Editing a nanobody against a TrmH family RNA methyltransferase

The target is the TrmH family RNA methyltransferase of Turicimonas muris, possibly just one domain: MSQLHASSIKHYEFSQSVFNKVCPVEESAGILCLIRIPSEPEIPQDSDWVFLDDVQDPGNVGTIARSSLASDVSNLAVSKNSAYPWSPKVLRAGMGAHFRMRIFTSLFLEDIKEQTKNVCLVADARGGQSLFNSLWGENGQRTIWVFGNEGQGVSEDTLKLSDKRLIIPLNPAVESLNVAMAATVCLFEQKRRREA

The starting nanobody, numbered sequentially along its chain: QVQLQESGGGLVQAGGSLRLSCAASGSTFGIEIMGWYRQAPGKQRELVAHSSNIGSTKYADSVKGRFTISRDNAKNTVYLQMNSLKPEDTAVYYCNALKRFFSGDTAEYWGQGTQVTVSS

The predicted pose of the binder on its target:
């Protein structure tokens, strides 16, 4: 972002190495965006969250970000061992969703739970109550949806924080869904219930 | 690259207090998490506390309410105030830092450790 409205937006300068690492530079367009990685915002109240626990594939993180925004969940936090949301691969998979979301890379799930009082819903293929046939998010209660590692699922530390574990019922011939697909199903079931 | 220097360990009687410090030097830009792990003889290294650069904290259950982690981002220093110490807290305490590069990759750094001994 080289320059914006003079009255409302400051001119910012990054070193070339910082700029090259966090944003694509579009040389053929003749336009350079001087972009900082946004400071992490304050924790919003009265809103829903997605927390990613060790989701390592950039495609999955970006797809989950897109599905979150599409389902009206605009707060995304990731653990340190998850793919970095501001990396080029995650940004590409997210199709611009990041810039309409609050993204947190240094926020622990404990703080989200403590500060928001949202119900923590863990989606984990290893067990839980049916997503479709159980009670969760009642009376407009706000949620924190937790999705875990593609192979190992949600960590033990994260499971200790769950208020409810949910599973998507599947045809027995299928052991699990891709985490981004599971997240999309969970998030749109929430959206469906709220619009019902 | 990143060097971590611990200080503040020692011998203390049960019920006492110690304050550990860890200063990061070198290529410190991008350090997002700093904290403490400990390892007692014959035990695996375990998390004690983490502090993020935005003030988010996490504690092991065994120390919650007794230990307080704090961080001075300007000095790249993390502190661990240890109160109501118990013999079970006896261990080597290691400073830990997680740095994120602009690529999104991370690197983890460890101090040499400082001994904390709590006598009955």
């Amino acid at each position: 972002m080289s320059q914006l409205h003079a009255s409302s937006i400051k001119h910012y300068e990054f070193s070339q190495s910082v700029f090259n690492k966090v944003c694509p530079v579009e040389e053929s367009a003749g336009i350079l965006c001087l972009i900082r990685i946004p400071s992490e915002p304050e924790i919003p109240q009265d809103s829903d969250w997605v927390f990613l626990d060790d989701v390592q594939d950039p495609g999955n993180v970006g797809t989950i970000a897109r599905s979150s925004l599409a389902s009206d969940v605009s707060n995304l936090a990731v653990s340190k061992n998850s793919a970095y949301p501001w990396s080029p691969k995650v940004l590409r998979a997210g199709m611009g969703a990041h810039f309409r979301m609050r993204i947190f890379t240094s926020l622990f799930l404990e703080d989200i739970k403590e500060q928001t009082k949202n119900v923590c819903l863990v989606a984990d293929a290893r067990g839980g109550q049916s997503l479709f046939n159980s009670l969760w998010g009642e009376n407009g209660q706000r949620t924190i949806w937790v999705f875990g590692n593609e192979g190992q699922g949600v960590s033990e530390d994260t499971l200790k924080l769950s208020d409810k574990r949910l599973i998507i019922p599947l045809n027995p011939a299928v052991e699990s869904l891709n985490v981004a697909m599971a997240a999309t199903v969970c998030l749109f079931e929430q959206k469906r219930r709220r619009e019902a | 690259q990143v060097q971590l220097q611990e200080s503040g360990g020692g011998l203390v009687q049960a019920g006492g207090s110690l304050r550990l410090s860890c200063a990061a030097s070198g290529s410190t830009f991008g350090i997002e998490i700093m904290g403490w792990y400990r390892q007692a003889p014959g035990k695996q290294r375990e998390l004690v506390a983490h502090s993020s650069n935005i003030g988010s904290t996490k504690y092991a259950d065994s120390v919650k309410g007794r230990f307080t982690i704090s961080r001075d981002n300007a000095k790249n220093t993390v502190y661990l105030q240890m109160n109501s110490l118990k013999p079970e807290d006896t261990a080597v305490y290691y400073c830990n830092a997680l740095k994120r590069f602009f690529s999104g990759d991370t690197a983890e750094y460890w101090g040499q450790g400082t001994q904390v001994t709590v006598s009955s």

All structures and outcomes here are computed predictions, and none has been confirmed by experiment.

Does the p.Phe29Ser + p.Arg100Tyr design bind more tightly than the template, the best design so far? No; predicted binding is far weaker. In the starting nanobody, Phe29 of CDR1 has no steady target contact, while Arg100 of CDR3 rests against target Tyr84. The edited binder finds no reliable placement, and neither edit can be singled out.

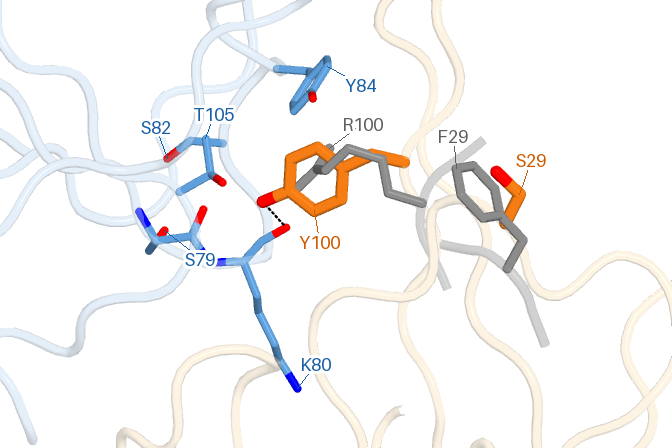
Edits p.Phe29Ser + p.Arg100Tyr, with old side chains gray, new ones orange, and target residues including Lys80 and Tyr84 blue. Here and below, any dashes link polar atoms that lie close in one sampled model; the text goes by what most predictions agree on, which may be fewer bonds.

Should p.Arg100Tyr + p.Glu108Asp leave binding intact or change it? Change it, much for the worse, the model predicts. Binder Glu108 in CDR3 has no stable partner to lose, and Arg100 packs on target Tyr84. With no dependable modelled complex, the cause remains unclear.

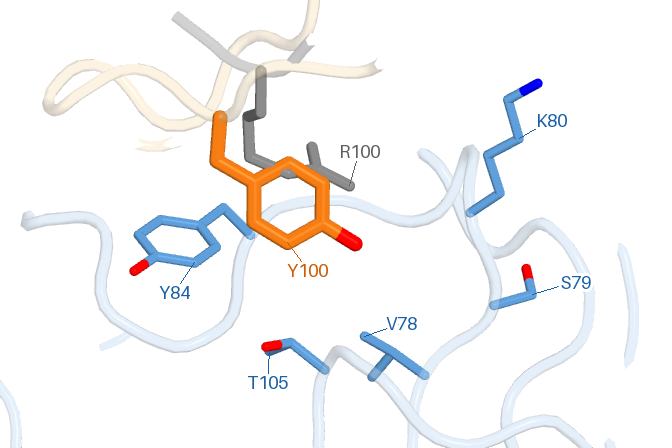
Edit p.Arg100Tyr near target Lys80, Tyr84 and Thr105.

Which way does p.Ser52Thr shift affinity? Downward; predicted affinity drops. Ser52 in CDR2 hydrogen-bonds to the backbone of target Ser106 and packs against that residue and target Phe108. Threonine keeps the hydroxyl, yet the binder no longer docks convincingly, suggesting little room for an extra methyl group.

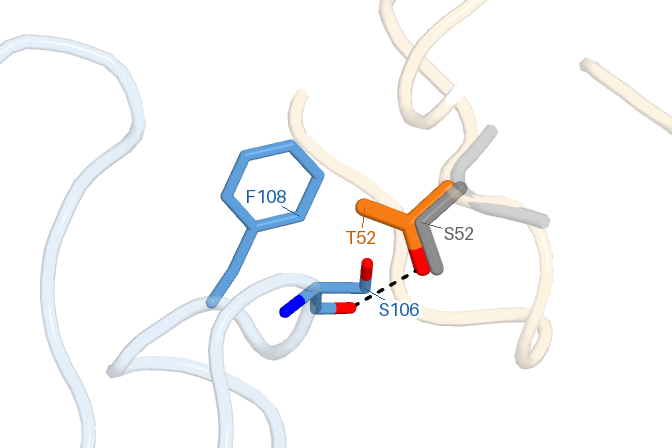
Edit p.Ser52Thr beside target Ser106 and Phe108.

Is complex formation favoured or disfavoured by p.Leu98Phe + p.Arg100Tyr? Neither; it is predicted to be about the same. In CDR3, Phe98 lies against target Lys80 as leucine does, and Tyr100 keeps the Tyr84 contact while hydrogen-bonding to the target's Ser82 backbone. Binder Glu32 gains hydrogen bonds to target Thr105 and Ser106, and binder Tyr37 to Lys80, but binder Thr57 loses its backbone bond to target Asp111. The template stays.

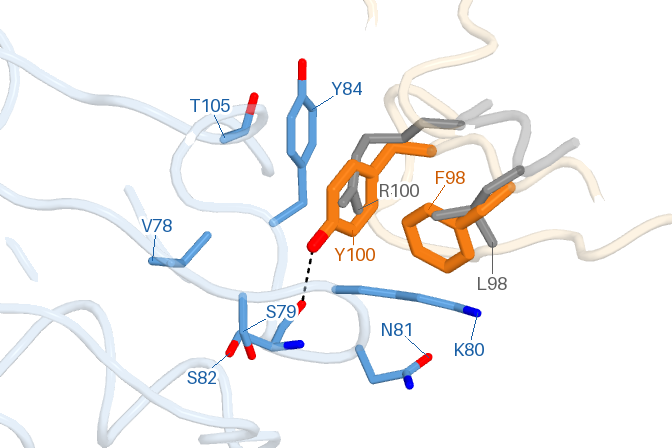
Edits p.Leu98Phe + p.Arg100Tyr near target Lys80, Ser82 and Tyr84.

Does p.Asn53Asp + p.Leu98Phe give tighter binding than the template? Yes, the prediction is tighter binding. Asp53 in CDR2 retains asparagine's hydrogen bond to target Ser106, Phe98 still packs on target Lys80, and binder Glu108 now forms a salt bridge with that lysine. An aromatic face suits lysine's hydrocarbon stem and a carboxylate suits its tip, which may explain the gain, though the two edits cannot be separated. Both enter the template.

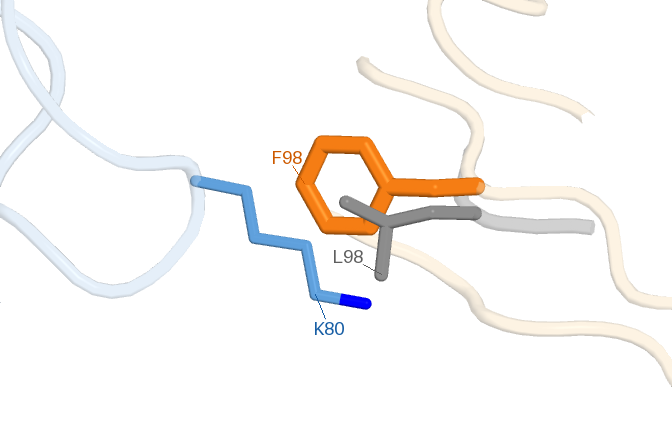
Edit p.Leu98Phe beside target Lys80.

Would p.Ile33Leu + p.Ser52Asn preserve binding or alter it? Alter it, with a large predicted loss. Ile33 in CDR1 touches both Lys80 and Phe108 of the target, and Ser52 bonds to its Ser106 backbone. No trustworthy complex emerges. Crowding at position 52 would fit the threonine result, but the reshaped side chain at 33 could also matter.

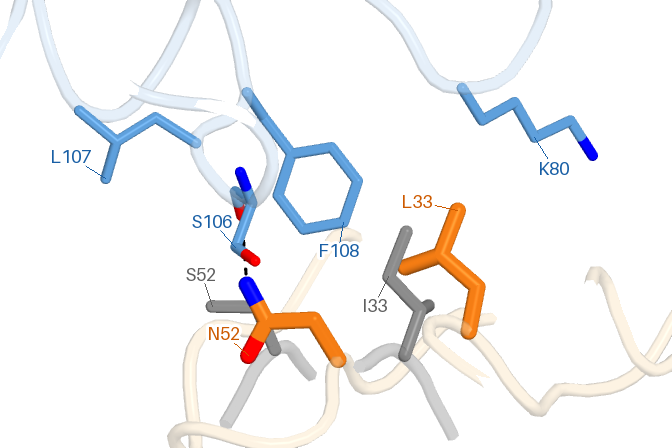
Edits p.Ile33Leu + p.Ser52Asn near target Lys80, Ser106 and Phe108.

In which direction does p.Ser56Asn + p.Phe98Asp move affinity? Steeply downward, by prediction. Ser56 in CDR2 packs on target Leu107 and Phe108 and hydrogen-bonds to both the Phe108 backbone and Asp111. Aspartate at 98 could in principle pair with target Lys80, but it gives up the ring that covers the lysine. The model cannot place this binder reliably, and either edit may be responsible.

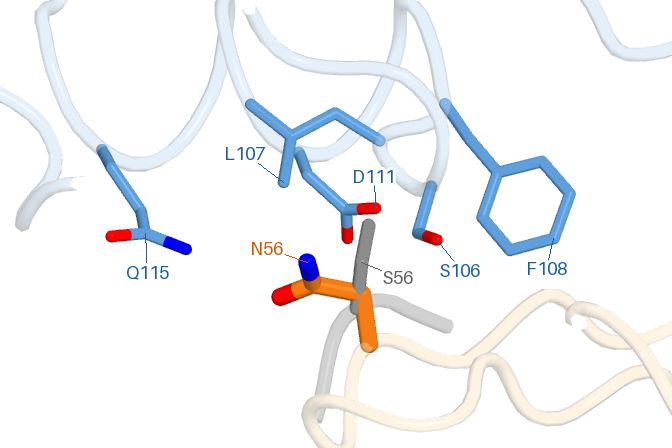
Edit p.Ser56Asn near target Leu107, Phe108 and Asp111.

Does p.Arg100Tyr alone favour or disfavour the complex? Neither; predicted formation is essentially unaffected. Tyrosine keeps arginine's packing on target Tyr84, reaches Thr105, and hydrogen-bonds to the Ser79 and Ser82 backbones. Binder Tyr37 bonds to target Lys80 and Phe98 meets target Asn81, while binder Ile54 leaves target Glu40. The added contacts bring no clear benefit, and the edit is not kept.

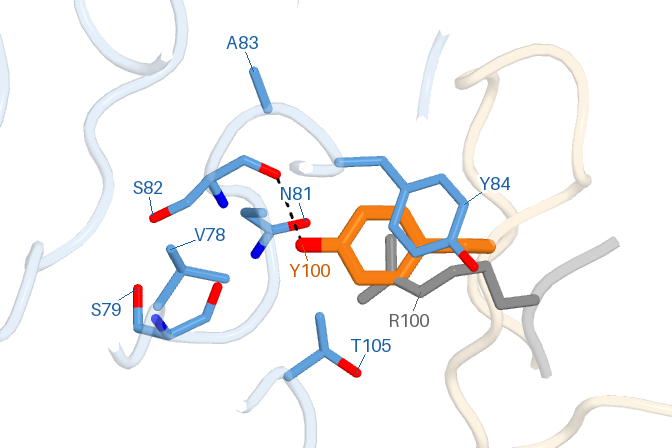
Edit p.Arg100Tyr among target Ser79, Ser82, Tyr84 and Thr105.

Does the p.Ser51Asn + p.Phe98Leu design hold the target more tightly than the template? No; it is expected to bind far more weakly. Ser51 in CDR2 only grazes target Phe108, while Phe98 packs on target Lys80, and after editing there is no convincing complex. Leucine at 98 is compatible with docking in the starting design, which casts suspicion on Asn51 without isolating it.

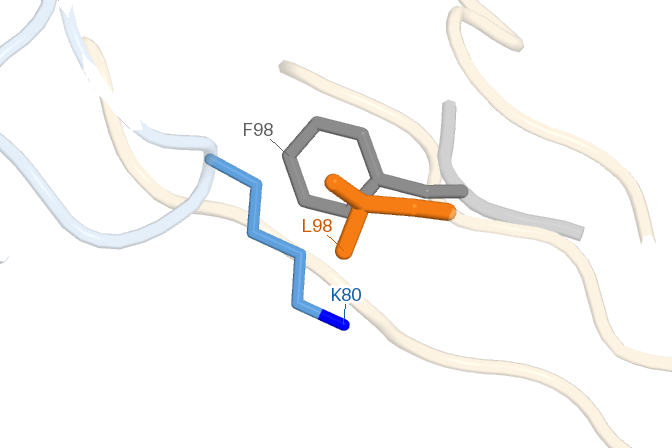
Edit p.Phe98Leu beside target Lys80.

Should p.Ser56Gln + p.Phe98Tyr leave binding intact or change it? Change it; the computed result is much worse. Glutamine is considerably longer than the serine that bonds to target Phe108 and Asp111, and tyrosine adds a hydroxyl to the ring against target Lys80. The binder has no settled position, so neither edit's share can be judged.

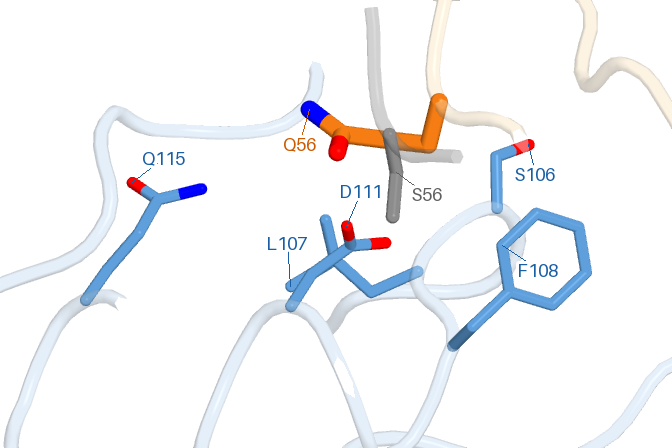
Edit p.Ser56Gln near target Leu107, Phe108 and Asp111.

Which way does p.His50Trp + p.Ser56His shift affinity? Downward in the prediction. In CDR2, Trp50 keeps histidine's contact with target Phe108 and reaches Lys80. His56 still bonds to target Asp111 but loses serine's bond to the Phe108 backbone. Although Arg100 gains a bond to the target's Ser79 backbone, binder Ser52, Ile54 and Thr57 lose contacts with target Phe108, Leu107 and Asp111, respectively. The bulkier pair seems to unseat CDR2.

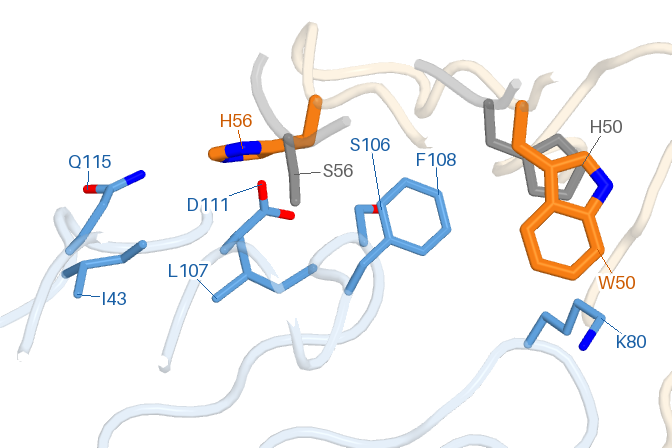
Edits p.His50Trp + p.Ser56His near target Lys80, Phe108 and Asp111.

Is the complex favoured or disfavoured by p.Glu108Asp? Neither; the modelled outcome is about the same. The shorter acid on the binder still forms the salt bridge with target Lys80, so charge appears to matter more than length here. The template keeps glutamate.

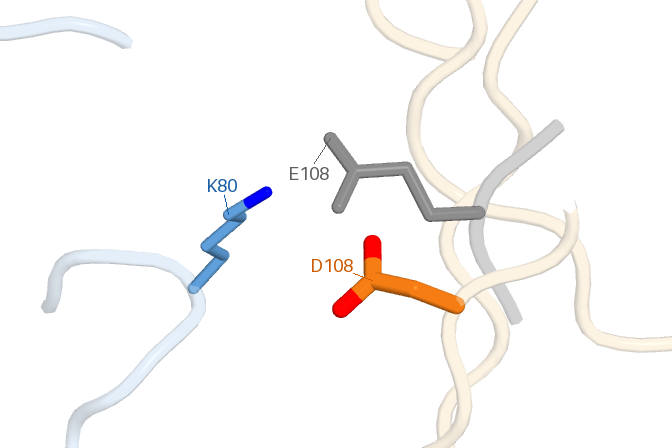
Edit p.Glu108Asp beside target Lys80.

Does p.Ser56Met + p.Phe98Asp tighten binding relative to the template? No; predicted binding is far weaker. Methionine lacks the hydroxyl serine offers near target Asp111, and aspartate removes the ring packed on target Lys80. Either loss could explain why no credible complex is found.

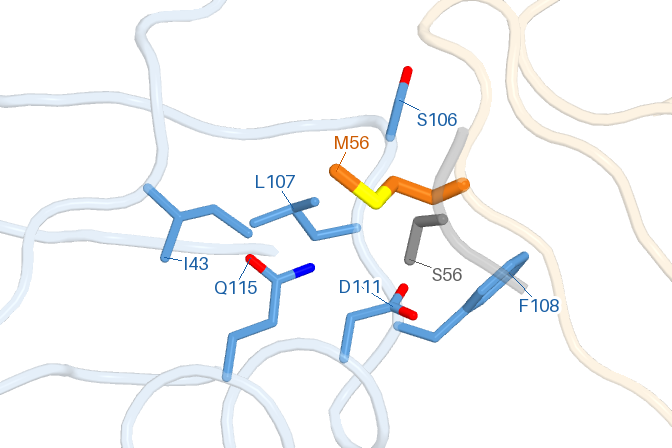
Edit p.Ser56Met near target Leu107, Phe108 and Asp111.

Would p.His50Leu leave binding as it is or change it? Change it for the better, according to the prediction. Leucine packs on target Phe108 just as histidine does, with no new contacts. A moderately sized nonpolar side chain probably suits that phenyl ring better than a polar imidazole, which is costlier to bury. Leu50 joins the template.

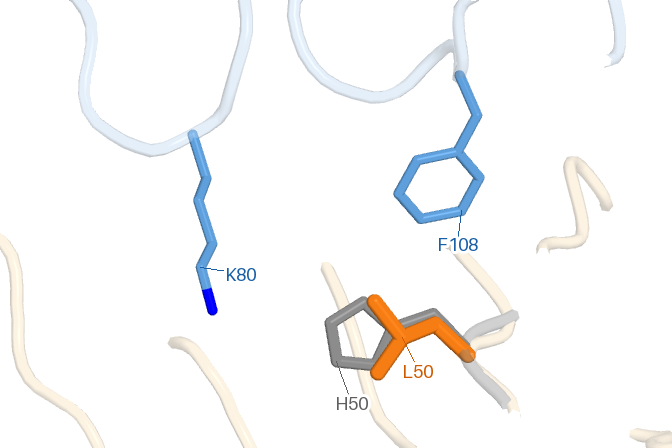
Edit p.His50Leu near target Lys80 and Phe108.

In which direction does p.Ser56Thr move affinity? Sharply downward, the model predicts. Threonine bonds to the target's Ser106 backbone and touches Phe108 and Asp111, but loses both of serine's hydrogen bonds and its packing on Leu107. Binder Ile33, Ile54 and Thr57 lose their contacts with target Phe108, Glu40 and Asp111, respectively, and new bonds from binder Tyr37 and Asn96 to target Lys80 do not compensate. Even one extra methyl appears too much here, consistent with every larger replacement tried.

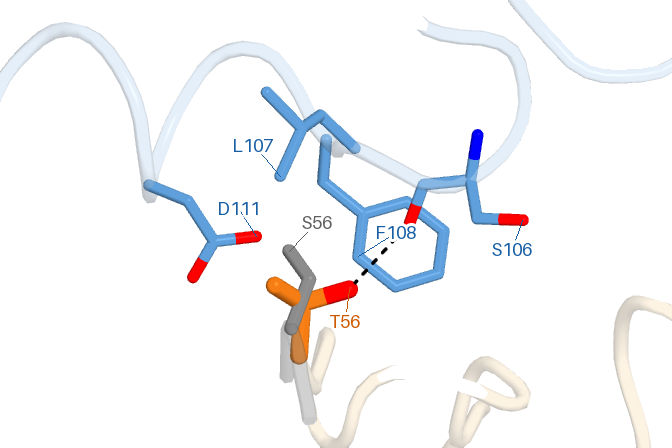
Edit p.Ser56Thr near target Ser106, Phe108 and Asp111.

Does p.Thr57Arg + p.Arg100Tyr favour or disfavour complex formation? It is predicted to favour it. Arg57 in CDR2 keeps the backbone bond to target Asp111, while Tyr100 retains packing on target Tyr84 and adds bonds to the Ser79 and Ser82 backbones. Binder Glu32 and Tyr37 gain hydrogen bonds to target Thr105 and Lys80, respectively, and framework Asp61 forms a salt bridge with target Lys160. Tyr100 alone is neutral on an earlier template and Arg57 is untested alone, so the credit belongs to the pair. Both are carried forward.

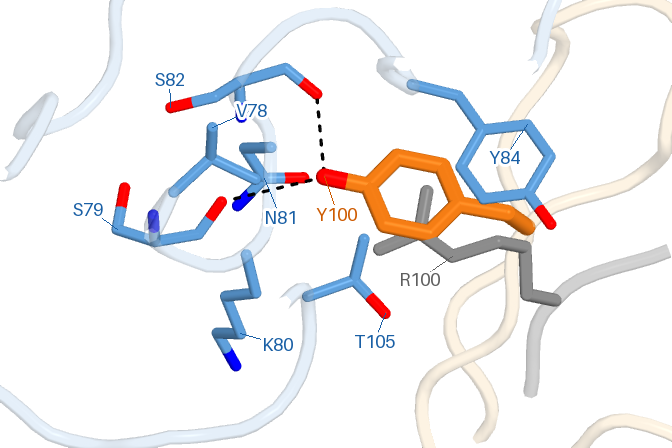
Edit p.Arg100Tyr among target Ser79, Ser82 and Tyr84.

Does the p.Phe102Leu + p.Gly104Ser design bind more tightly than the template? No; modelled binding is weaker. In CDR3, Phe102 packs on target Pro88, whereas leucine contacts Tyr84 instead. Gly104 only brushes target Tyr84 and Ser87, and serine adds a bond to the Tyr84 backbone. Losing the ring against proline, or glycine's flexibility, may outweigh that bond.

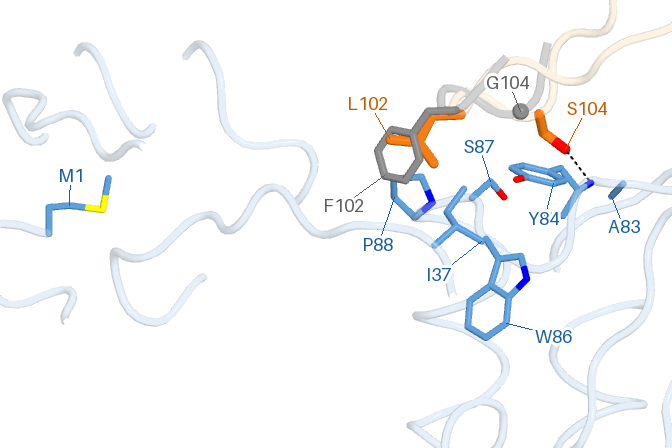
Edits p.Phe102Leu + p.Gly104Ser near target Tyr84, Ser87 and Pro88.

Should p.Ile54Leu + p.Phe102Trp leave binding intact or change it? Change it, with a large predicted decline. Leu54 in CDR2 keeps target Ser106 but trades Leu107 for Glu40, and binder Ser52 loses its packing on target Phe108. Trp102 keeps target Pro88 and adds Pro24, while Tyr100 gains target Thr105. A poorer CDR2 fit is plausible, but neither edit is isolated.

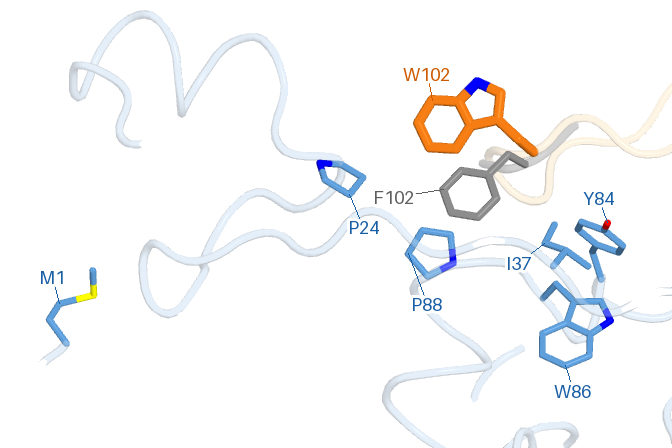
Edit p.Phe102Trp near target Pro24 and Pro88.

The best design overall carries p.His50Leu + p.Asn53Asp + p.Thr57Arg + p.Leu98Phe + p.Arg100Tyr and is predicted to bind far better than the start: QVQLQESGGGLVQAGGSLRLSCAASGSTFGIEIMGWYRQAPGKQRELVALSSDIGSRKYADSVKGRFTISRDNAKNTVYLQMNSLKPEDTAVYYCNAFKYFFSGDTAEYWGQGTQVTVSS

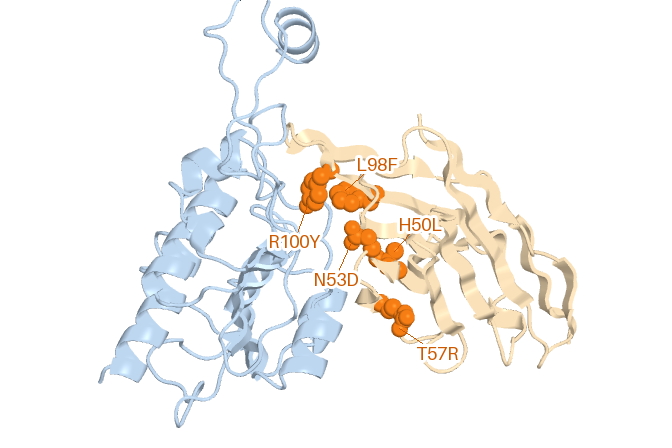
The final complex, with the target pale blue, the binder pale orange and side chains that differ from the start as orange spheres.

The predictions favour a close CDR2 fit along the target's Ser106 to Asp111 stretch. That means small serines at binder positions 52 and 56 for hydrogen bonding, and nonpolar Leu50 and Ile33 against target Phe108. The best design also has Asp53 bonded to target Ser106, Ile54 on Leu107, Lys58 on Phe108 and Glu110, and the Arg57 backbone bonded to Asp111.

Around target Lys80, the favoured arrangement is phenylalanine at binder position 98, either acid at 108, and a hydrogen bond from framework Tyr37. Binder Tyr100 against target Tyr84, Phe102 against Pro88, and the Asp61 salt bridge to Lys160 extend the interface.

Above all, the predictions argue against enlarging binder Ser52 or Ser56. Designs with aspartate or tyrosine at 98, tryptophan at 50, or edits at 29, 33, 51, 54, 102 or 104 also fare worse, though always alongside a second edit. Extra contacts alone are no sign of better predicted binding, especially when CDR2 loses its own.